# A nanobody against PemK, edit by edit

The target is the growth inhibitor PemK from Pseudomonadota.

Target sequence: MTVRGDLVTVSLQGDYGKPRPALIIQSNLLAELESVIVCPITSELRNALFRITIEPDLSNGLQALSQVMADKIATIPRAKIGKTFGRIDDERMRAVERALVLVTGIA

Starting nanobody, numbered sequentially along the chain: QVQLQESGGGLVQAGGSLRLSCAASGSVFSSWTFGWYRQAPGKQRELVAVISSGRTHYADSVKGRFTISRDNAKNTVYLQMDSLRPEDTAVYYCNAAKDYYSLDAYWGQGTQVTVSS

Modelled complex:
Amino acid sequence: MTVRGDLVTVSLQGDYGKPRPALIIQSNLLAELESVIVCPITSELRNALFRITIEPDLSNGLQALSQVMADKIATIPRAKIGKTFGRIDDERMRAVERALVLVTGIA
Amino acid sequence: QVQLQESGGGLVQAGGSLRLSCAASGSVFSSWTFGWYRQAPGKQRELVAVISSGRTHYADSVKGRFTISRDNAKNTVYLQMDSLRPEDTAVYYCNAAKDYYSLDAYWGQGTQVTVSS
């Protein structure tokens, strides 16, 4: 079961076969779908408005300073989601949401 | 595979300076992210500074006082700590993570920094 704001491991194309951390951004109202919308997470830092920096802590389970890549939205099969290892805090999630509005051109 | 050894900690008076070193052994590349974290007694480990592909990030509490740097030829990351305060007292840990994978970090054993007033 995945919940918006969860940090999960996923298998993405182009990841050299290794699971990657990702943030669940899909609405909980879409829980019936066999696909899940995510933003991947990286420890390779870049200076960009659509990169949301997350400091590692016990709640989020990250082991290094990381960034959510809001410009790399992906839809993946639910079967490619591995474990849930943490959650994003509300402040950082609001920052991700603002970045998603920007990168999708809604506002 | 990768081992990290911190050094340079010690006792220093407030206002003083220390330079911490984190020597990495094993196969380490310039694309890896290195960080300094600290843990004071009774508190959670907190971020201090990170260096990734030449980019740096600092916790607000240390900006302007601490500088992280890396010498790729020596596989060593440094933390220059200036204008030290008693609240900087902690065990300082170095950590290293591969460029893409925030879940596979290596940690050092830590070095004690004590700042007396």

Every structure and every effect on binding described here comes from a prediction model, and none has been measured.

## Trial 1: V to T at position 50, N to F at position 95

This pair gives a far poorer predicted binder than the starting design, which remains the incumbent. V50 in CDR2 rests against the target's L65, and N95 in CDR3 hydrogen-bonds to the backbone of target Q63. Threonine makes a greasy contact more polar and phenylalanine cannot form that bond, but the variant has no reliable pose to inspect.

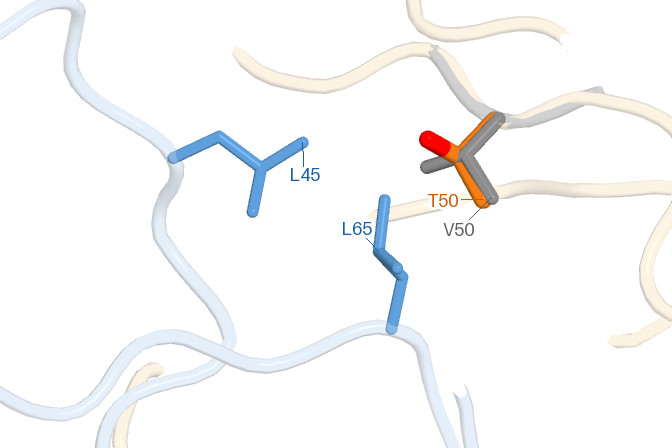
V to T at position 50, overlaid on the earlier pose near target L45 and L65, with the old side chain gray, the new orange and the target blue. Here and below, any dashes link polar atoms that lie close in one sampled model; the text goes by what most predictions agree on, which may be fewer bonds.

## Trial 2: H to Y at position 57, D to Q at position 99, S to F at position 102

The variant is a poorer predicted binder and is dropped. In the incumbent, CDR2's H57 lies against target L65, while in CDR3 the D99 backbone bonds to target T42 and S43, and S102 grazes target P21 and Q63. All three side chains grow, and with the new pose uncertain, none can be singled out.

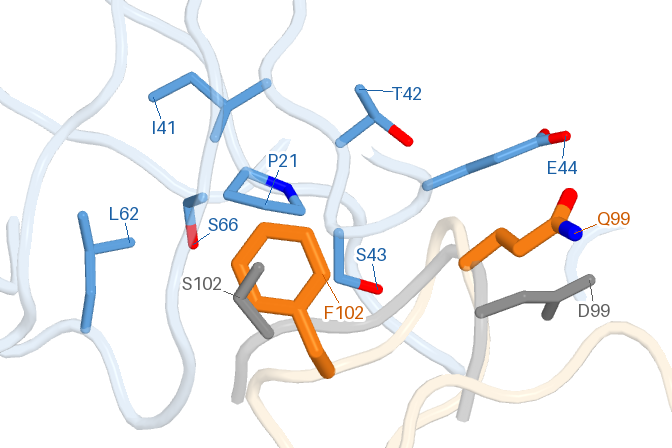
S to F at position 102 and D to Q at position 99, near target P21, T42, S43 and E44.

## Trial 3: S to V at position 53, Y to S at position 100, S to A at position 102

Predicted binding is essentially unchanged, so the incumbent stays. In CDR3, serine gives up Y100's packing against target R20, while A102 gains a main-chain hydrogen bond with target Q63. In CDR2, V53 makes no lasting contact and S52 loses its hold on target L45. Gains and losses may cancel.

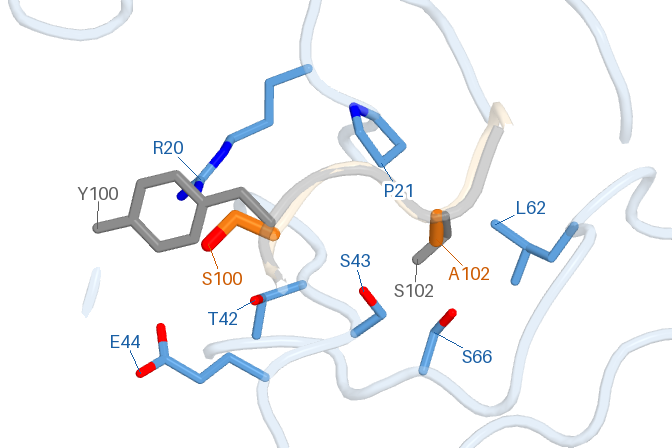
S to A at position 102 and Y to S at position 100, near target R20, P21 and S43.

## Trial 4: D to A at position 99, A to T at position 105

These CDR3 edits make a better predicted binder, which becomes the incumbent. Contacts actually thin out: A99 lacks the backbone bonds to target T42 and S43, T105 only brushes target Q63, and N95 loses its bond there. However, D99 held a negative charge beside the target's E44, and relieving that repulsion plausibly outweighs the losses.

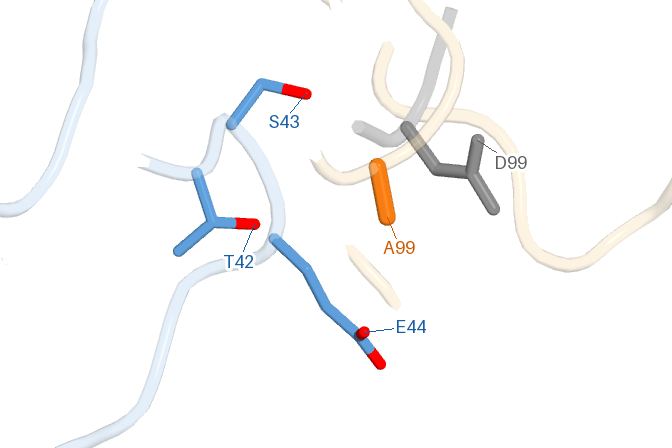
D to A at position 99, beside target T42, S43 and E44.

## Trial 5: R to I at position 55, K to D at position 98, T to P at position 105

The result is a better predicted binder, and all three edits carry forward. In CDR2, isoleucine settles against target L45, R46 and N47, which arginine only skimmed. D98 keeps the backbone bond to target S43 while removing a positive charge near target K18. P105 fits against target Q63, and N95 regains its bond. Each change is chemically sensible, though their shares cannot be separated.

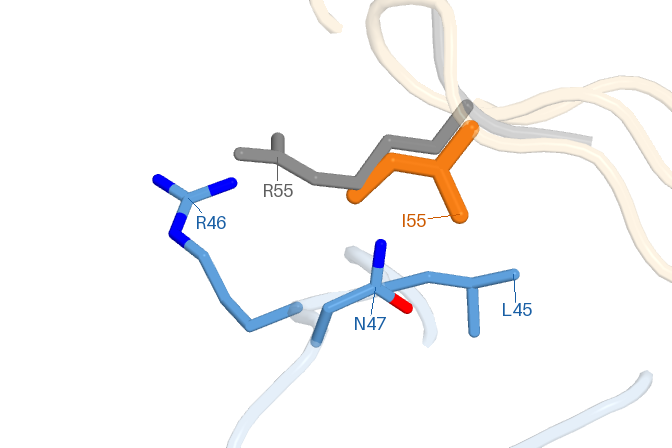
R to I at position 55, beside target L45, R46 and N47.

## Trial 6: S to R at position 52, S to K at position 102

Together these yield a poorer predicted binder, and neither is kept. R52 in CDR2 preserves serine's bond to the target L45 backbone and adds a salt bridge with target E44, but also approaches the like-charged target R46. K102 forfeits the bond S102 now makes to target S66. A new salt bridge does not guarantee a net gain.

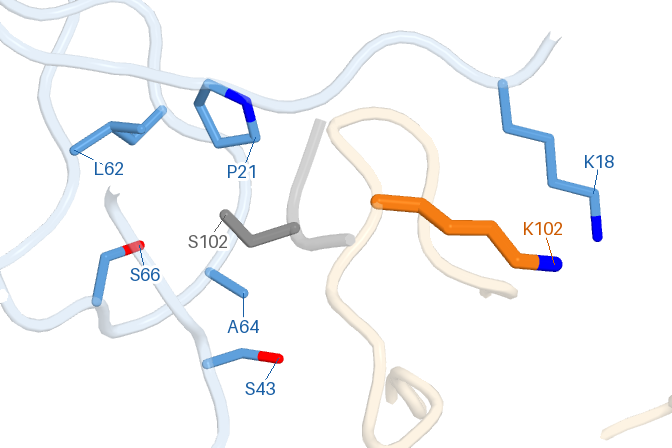
S to K at position 102, near target K18, P21 and S66.

## Trial 7: S to R at position 102, L to W at position 103

This CDR3 variant is a poorer predicted binder than the incumbent. R102 trades the bond to target S66 for a place against target K18, positive beside positive. L103 sat on target P21 and F85, whereas tryptophan leaves P21 and reaches T9 and K83. Repulsion and excess bulk could both contribute.

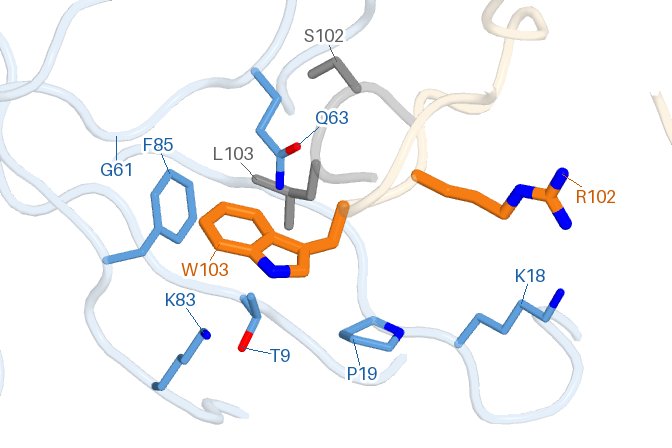
L to W at position 103 and S to R at position 102, near target T9, K18, K83 and F85.

## Trial 8: Y to P at position 100, L to P at position 103

The two prolines make a poorer predicted binder and are discarded. Y100's packing against target R20 goes, as does L103's against target P21 and F85. The binder's D98, A99 and S102 also lose hydrogen bonds, suggesting that proline's restricted backbone reshapes CDR3.

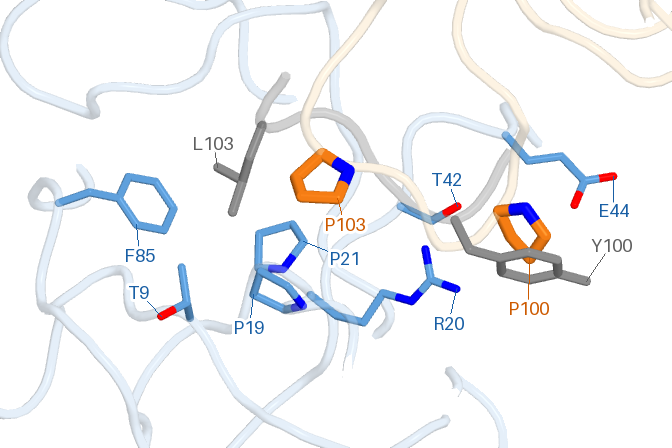
Y to P at position 100 and L to P at position 103, near target R20, P21 and F85.

## Trial 9: T to G at position 33, A to E at position 97, L to I at position 103

Here the design becomes a far poorer predicted binder, and the incumbent stands. Glycine removes the bond from CDR1's T33 to the target S43 backbone, although E97 in CDR3 now bonds to S43 and I103 still meets target P21 and F85. The contacts hardly explain so large a fall; placing a glutamate near the target's acidic E44 is one possibility.

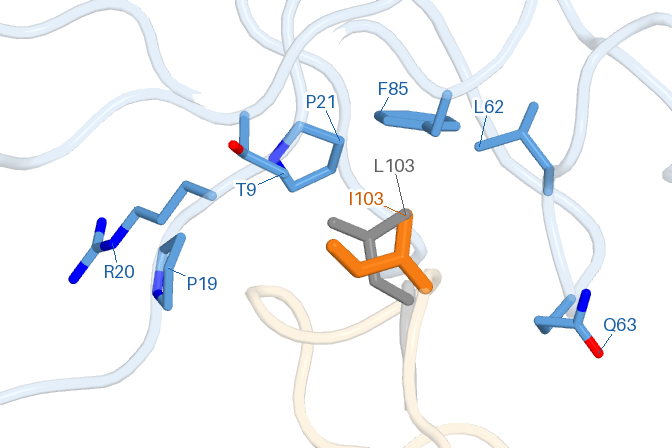
L to I at position 103, near target P21 and F85.

## Trial 10: S to I at position 52, H to G at position 57

These CDR2 edits produce a far poorer predicted binder, without a dependable pose. In the incumbent, S52 bonds to the target L45 backbone, and H57 bonds to target E55 while leaning on L65. Isoleucine has no hydroxyl and glycine no side chain, so two anchors are probably lost together.

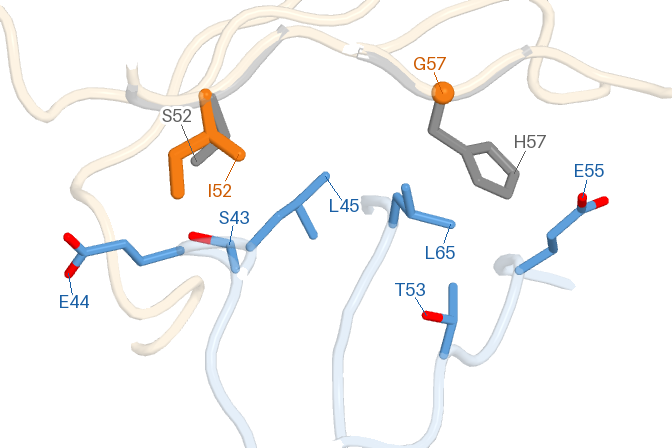
S to I at position 52 and H to G at position 57, overlaid on the earlier pose near target L45, E55 and L65.

## Trial 11: S to T at position 52, P to N at position 105

The variant is a far poorer predicted binder and goes no further. T52 still touches target L45 but loses the backbone bond despite having a hydroxyl, perhaps because its methyl group spoils the geometry. N105 makes little of proline's contact with target Q63, and both N95 and S102 lose their hydrogen bonds.

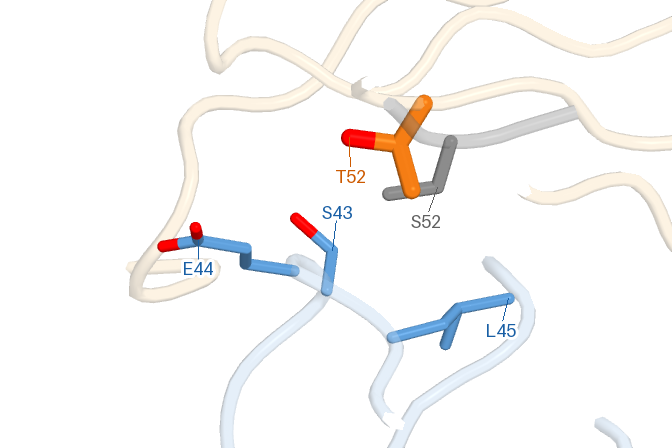
S to T at position 52, beside target S43, E44 and L45.

## Trial 12: H to Y at position 57, A to Y at position 99

With two tyrosines the design is a better predicted binder and takes over as incumbent. Y57 keeps histidine's contacts with target E55 and L65 and extends to T53. Y99 covers target P21, I41, T42 and S43, far more than alanine could, and bonds to S66. Both offer a broad ring with a polar tip. Y57 also appeared in trial 2, so that setback may have come from its companions.

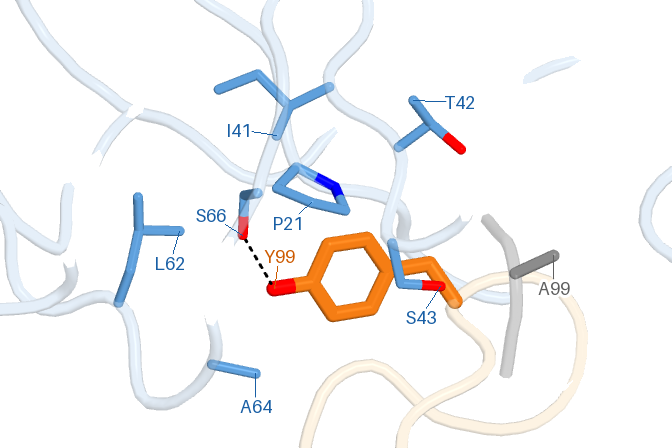
A to Y at position 99, with the old binder overlaid on the new pose, near target P21, I41, S43 and S66.

## Trial 13: D to Y at position 98, Y to F at position 99

The design is neither a better nor a poorer predicted binder, and the incumbent is retained. Y98 finds target Y16, where aspartate only skimmed S43. F99 loses the S66 bond and the P21 and I41 packing, lying against target E44 while its backbone holds T42 and S43. Either the changes offset each other or Y99's hydroxyl matters little.

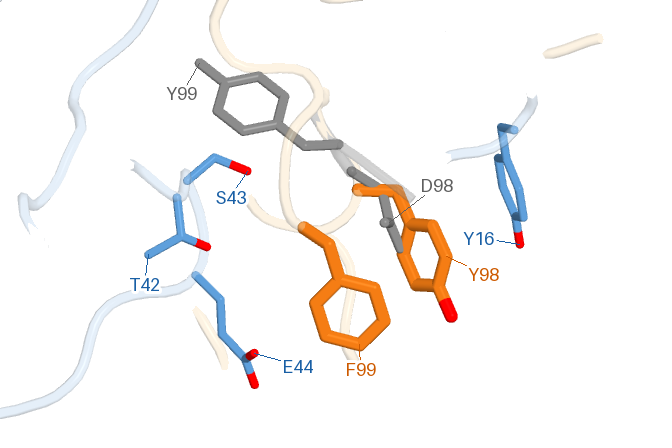
Y to F at position 99 and D to Y at position 98, with the old binder overlaid on the new pose, near target Y16, S43 and E44.

## Trial 14: I to S at position 55, Y to L at position 100

A poorer predicted binder results, and both edits are dropped. Serine exchanges I55's packing across target L45, R46 and N47 for one bond to the L45 backbone. Position 100 touches the target only lightly before and after, so the lost CDR2 packing is the likelier cause.

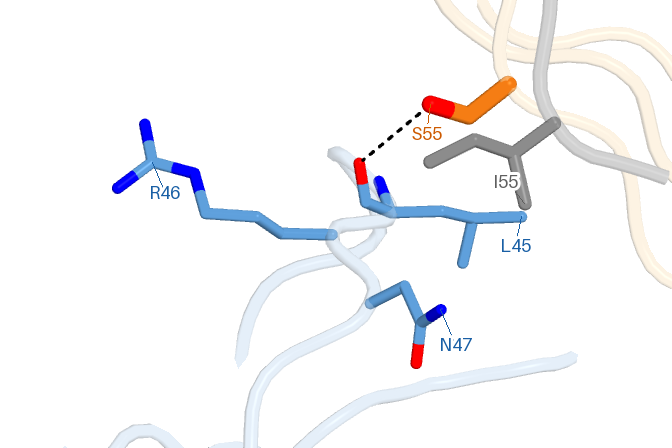
I to S at position 55, beside target L45, R46 and N47.

## Trial 15: Y to G at position 57, D to E at position 104

This is a far poorer predicted binder, and its pose is unreliable. Glycine strips away the ring that covered target T53, E55 and L65, while glutamate lengthens a CDR3 side chain that bonded to target Q63. The echo of trial 10 points toward position 57, though neither trial isolates it.

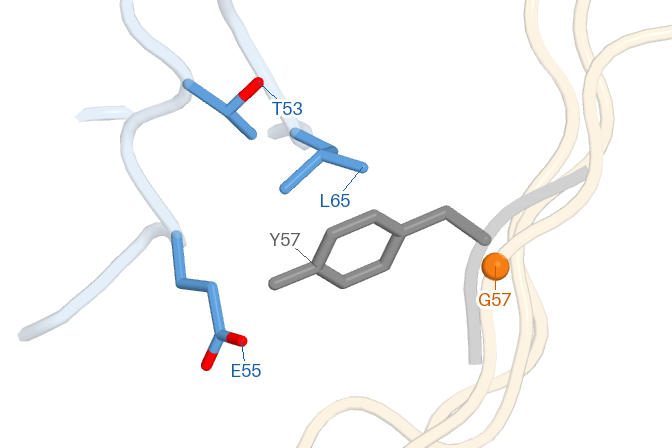
Y to G at position 57, near target T53, E55 and L65.

## Trial 16: S to D at position 53, Y to R at position 57, Y to N at position 100

The trio makes a poorer predicted binder, leaving the incumbent in place. D53 loses serine's bond to target E44, as expected between two acids. R57 keeps target L65 and bonds to N47 but abandons T53 and E55. N100's new bond to target R20 apparently cannot compensate.

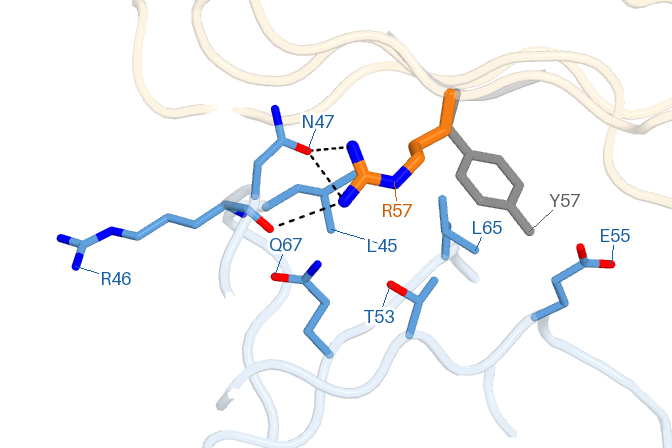
Y to R at position 57, near target N47, T53, E55 and L65.

## Trial 17: W to Y at position 32, T to S at position 33

These CDR1 edits give a better predicted binder and a new incumbent. Neither residue at position 32 holds a steady target contact, and S33 rests against target S43 without threonine's hydrogen bond. The gains are nearby: binder S52 and A97 bond to target S43, and binder S53 switches from target E44 to the L45 backbone. Smaller CDR1 side chains may let the other loops settle, although Y99 leaves target P21 and I41.

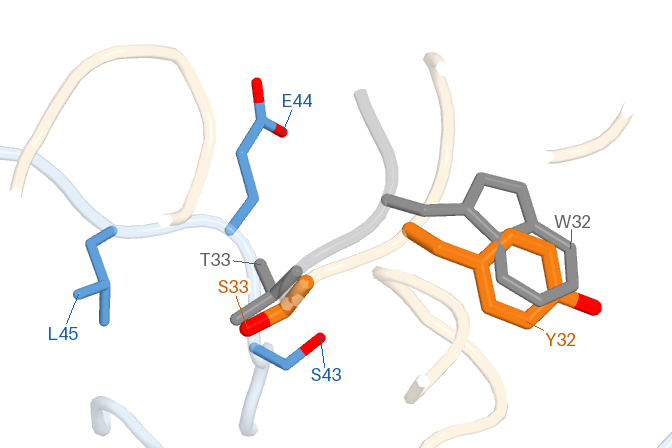
T to S at position 33 and W to Y at position 32, near target S43, E44 and L45.

## Trial 18: S to T at position 33, Y to P at position 100, L to P at position 103

The combination is a poorer predicted binder and is set aside. T33 regains its bond to target S43, but binder S52 and S53 lose their new ones. P100 gives up tyrosine's contacts with target R20 and E44, and P103 shifts from target P21 and F85 to P19. As in trial 8, the prolines cost CDR3 its packing.

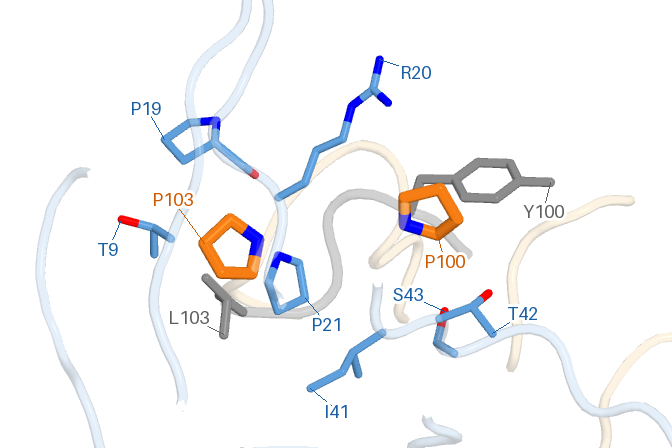
L to P at position 103 and Y to P at position 100, near target P19, R20 and P21.

## Trial 19: Y to W at position 57, L to H at position 103

The variant is a poorer predicted binder than the incumbent. W57 still lies against target E55 and L65 but loses T53 and the hydrogen bond to E55. H103 adds target T9, yet puts a polar ring on the hydrophobic P21 and F85. Framework Y37 also loses its bond to the target L65 backbone.

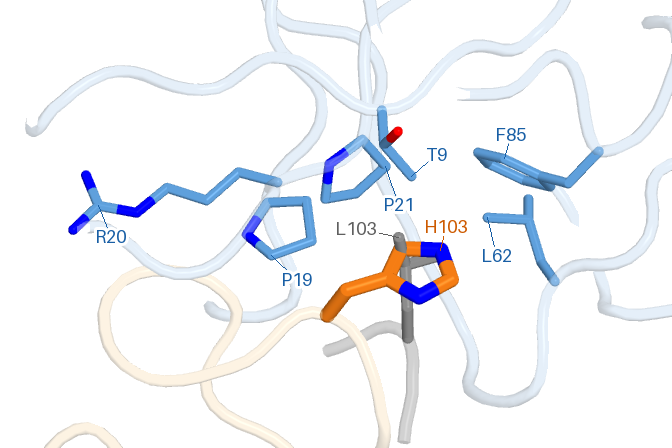
L to H at position 103, near target T9, P21 and F85.

## What PemK wants from a binder

The best design is the incumbent from trial 17, a far better predicted binder than the start, with a confidently modelled interface. It carries Y32, S33, I55, Y57, D98, Y99 and P105.

Final sequence: QVQLQESGGGLVQAGGSLRLSCAASGSVFSSYSFGWYRQAPGKQRELVAVISSGITYYADSVKGRFTISRDNAKNTVYLQMDSLRPEDTAVYYCNAADYYYSLDPYWGQGTQVTVSS

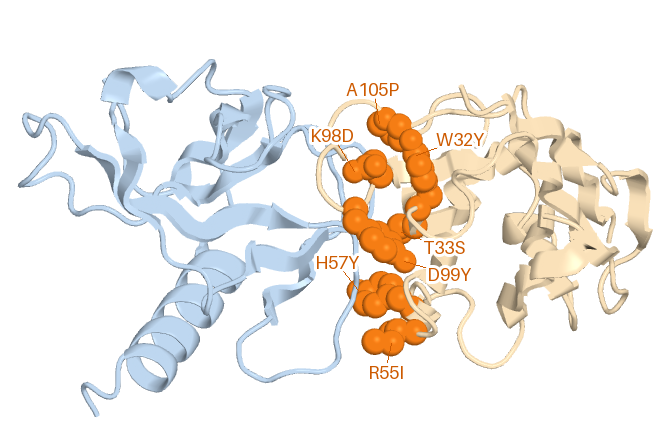
The final complex, with the target pale blue, the binder pale orange and side chains that differ from the start as orange spheres.

Since edits always came in groups, preferences at single positions are inferences. Along the target's T42 to R46 stretch, the predictions favor hydrogen bonds from small serines at binder positions 52 and 53 and from the backbone of 97 to 99. They also favor serine at 33 paired with tyrosine at 32, isoleucine at 55 and an uncharged, preferably aromatic residue at 99.

Around target E55 and L65, they favor tyrosine at 57, supported by binder Y37, L47 and V50. Binder N95 and P105 hold target Q63, L103 covers target P21 and F85, and Y100 and Y101 lie against target R20, though position 100 has some latitude.

The predictions argue against enlarging position 52, glycine at 57, prolines at 100 and 103 together, and replacing L103. They also disfavor like charges face to face: acidic side chains beside target E44, and basic ones beside target K18 or R46.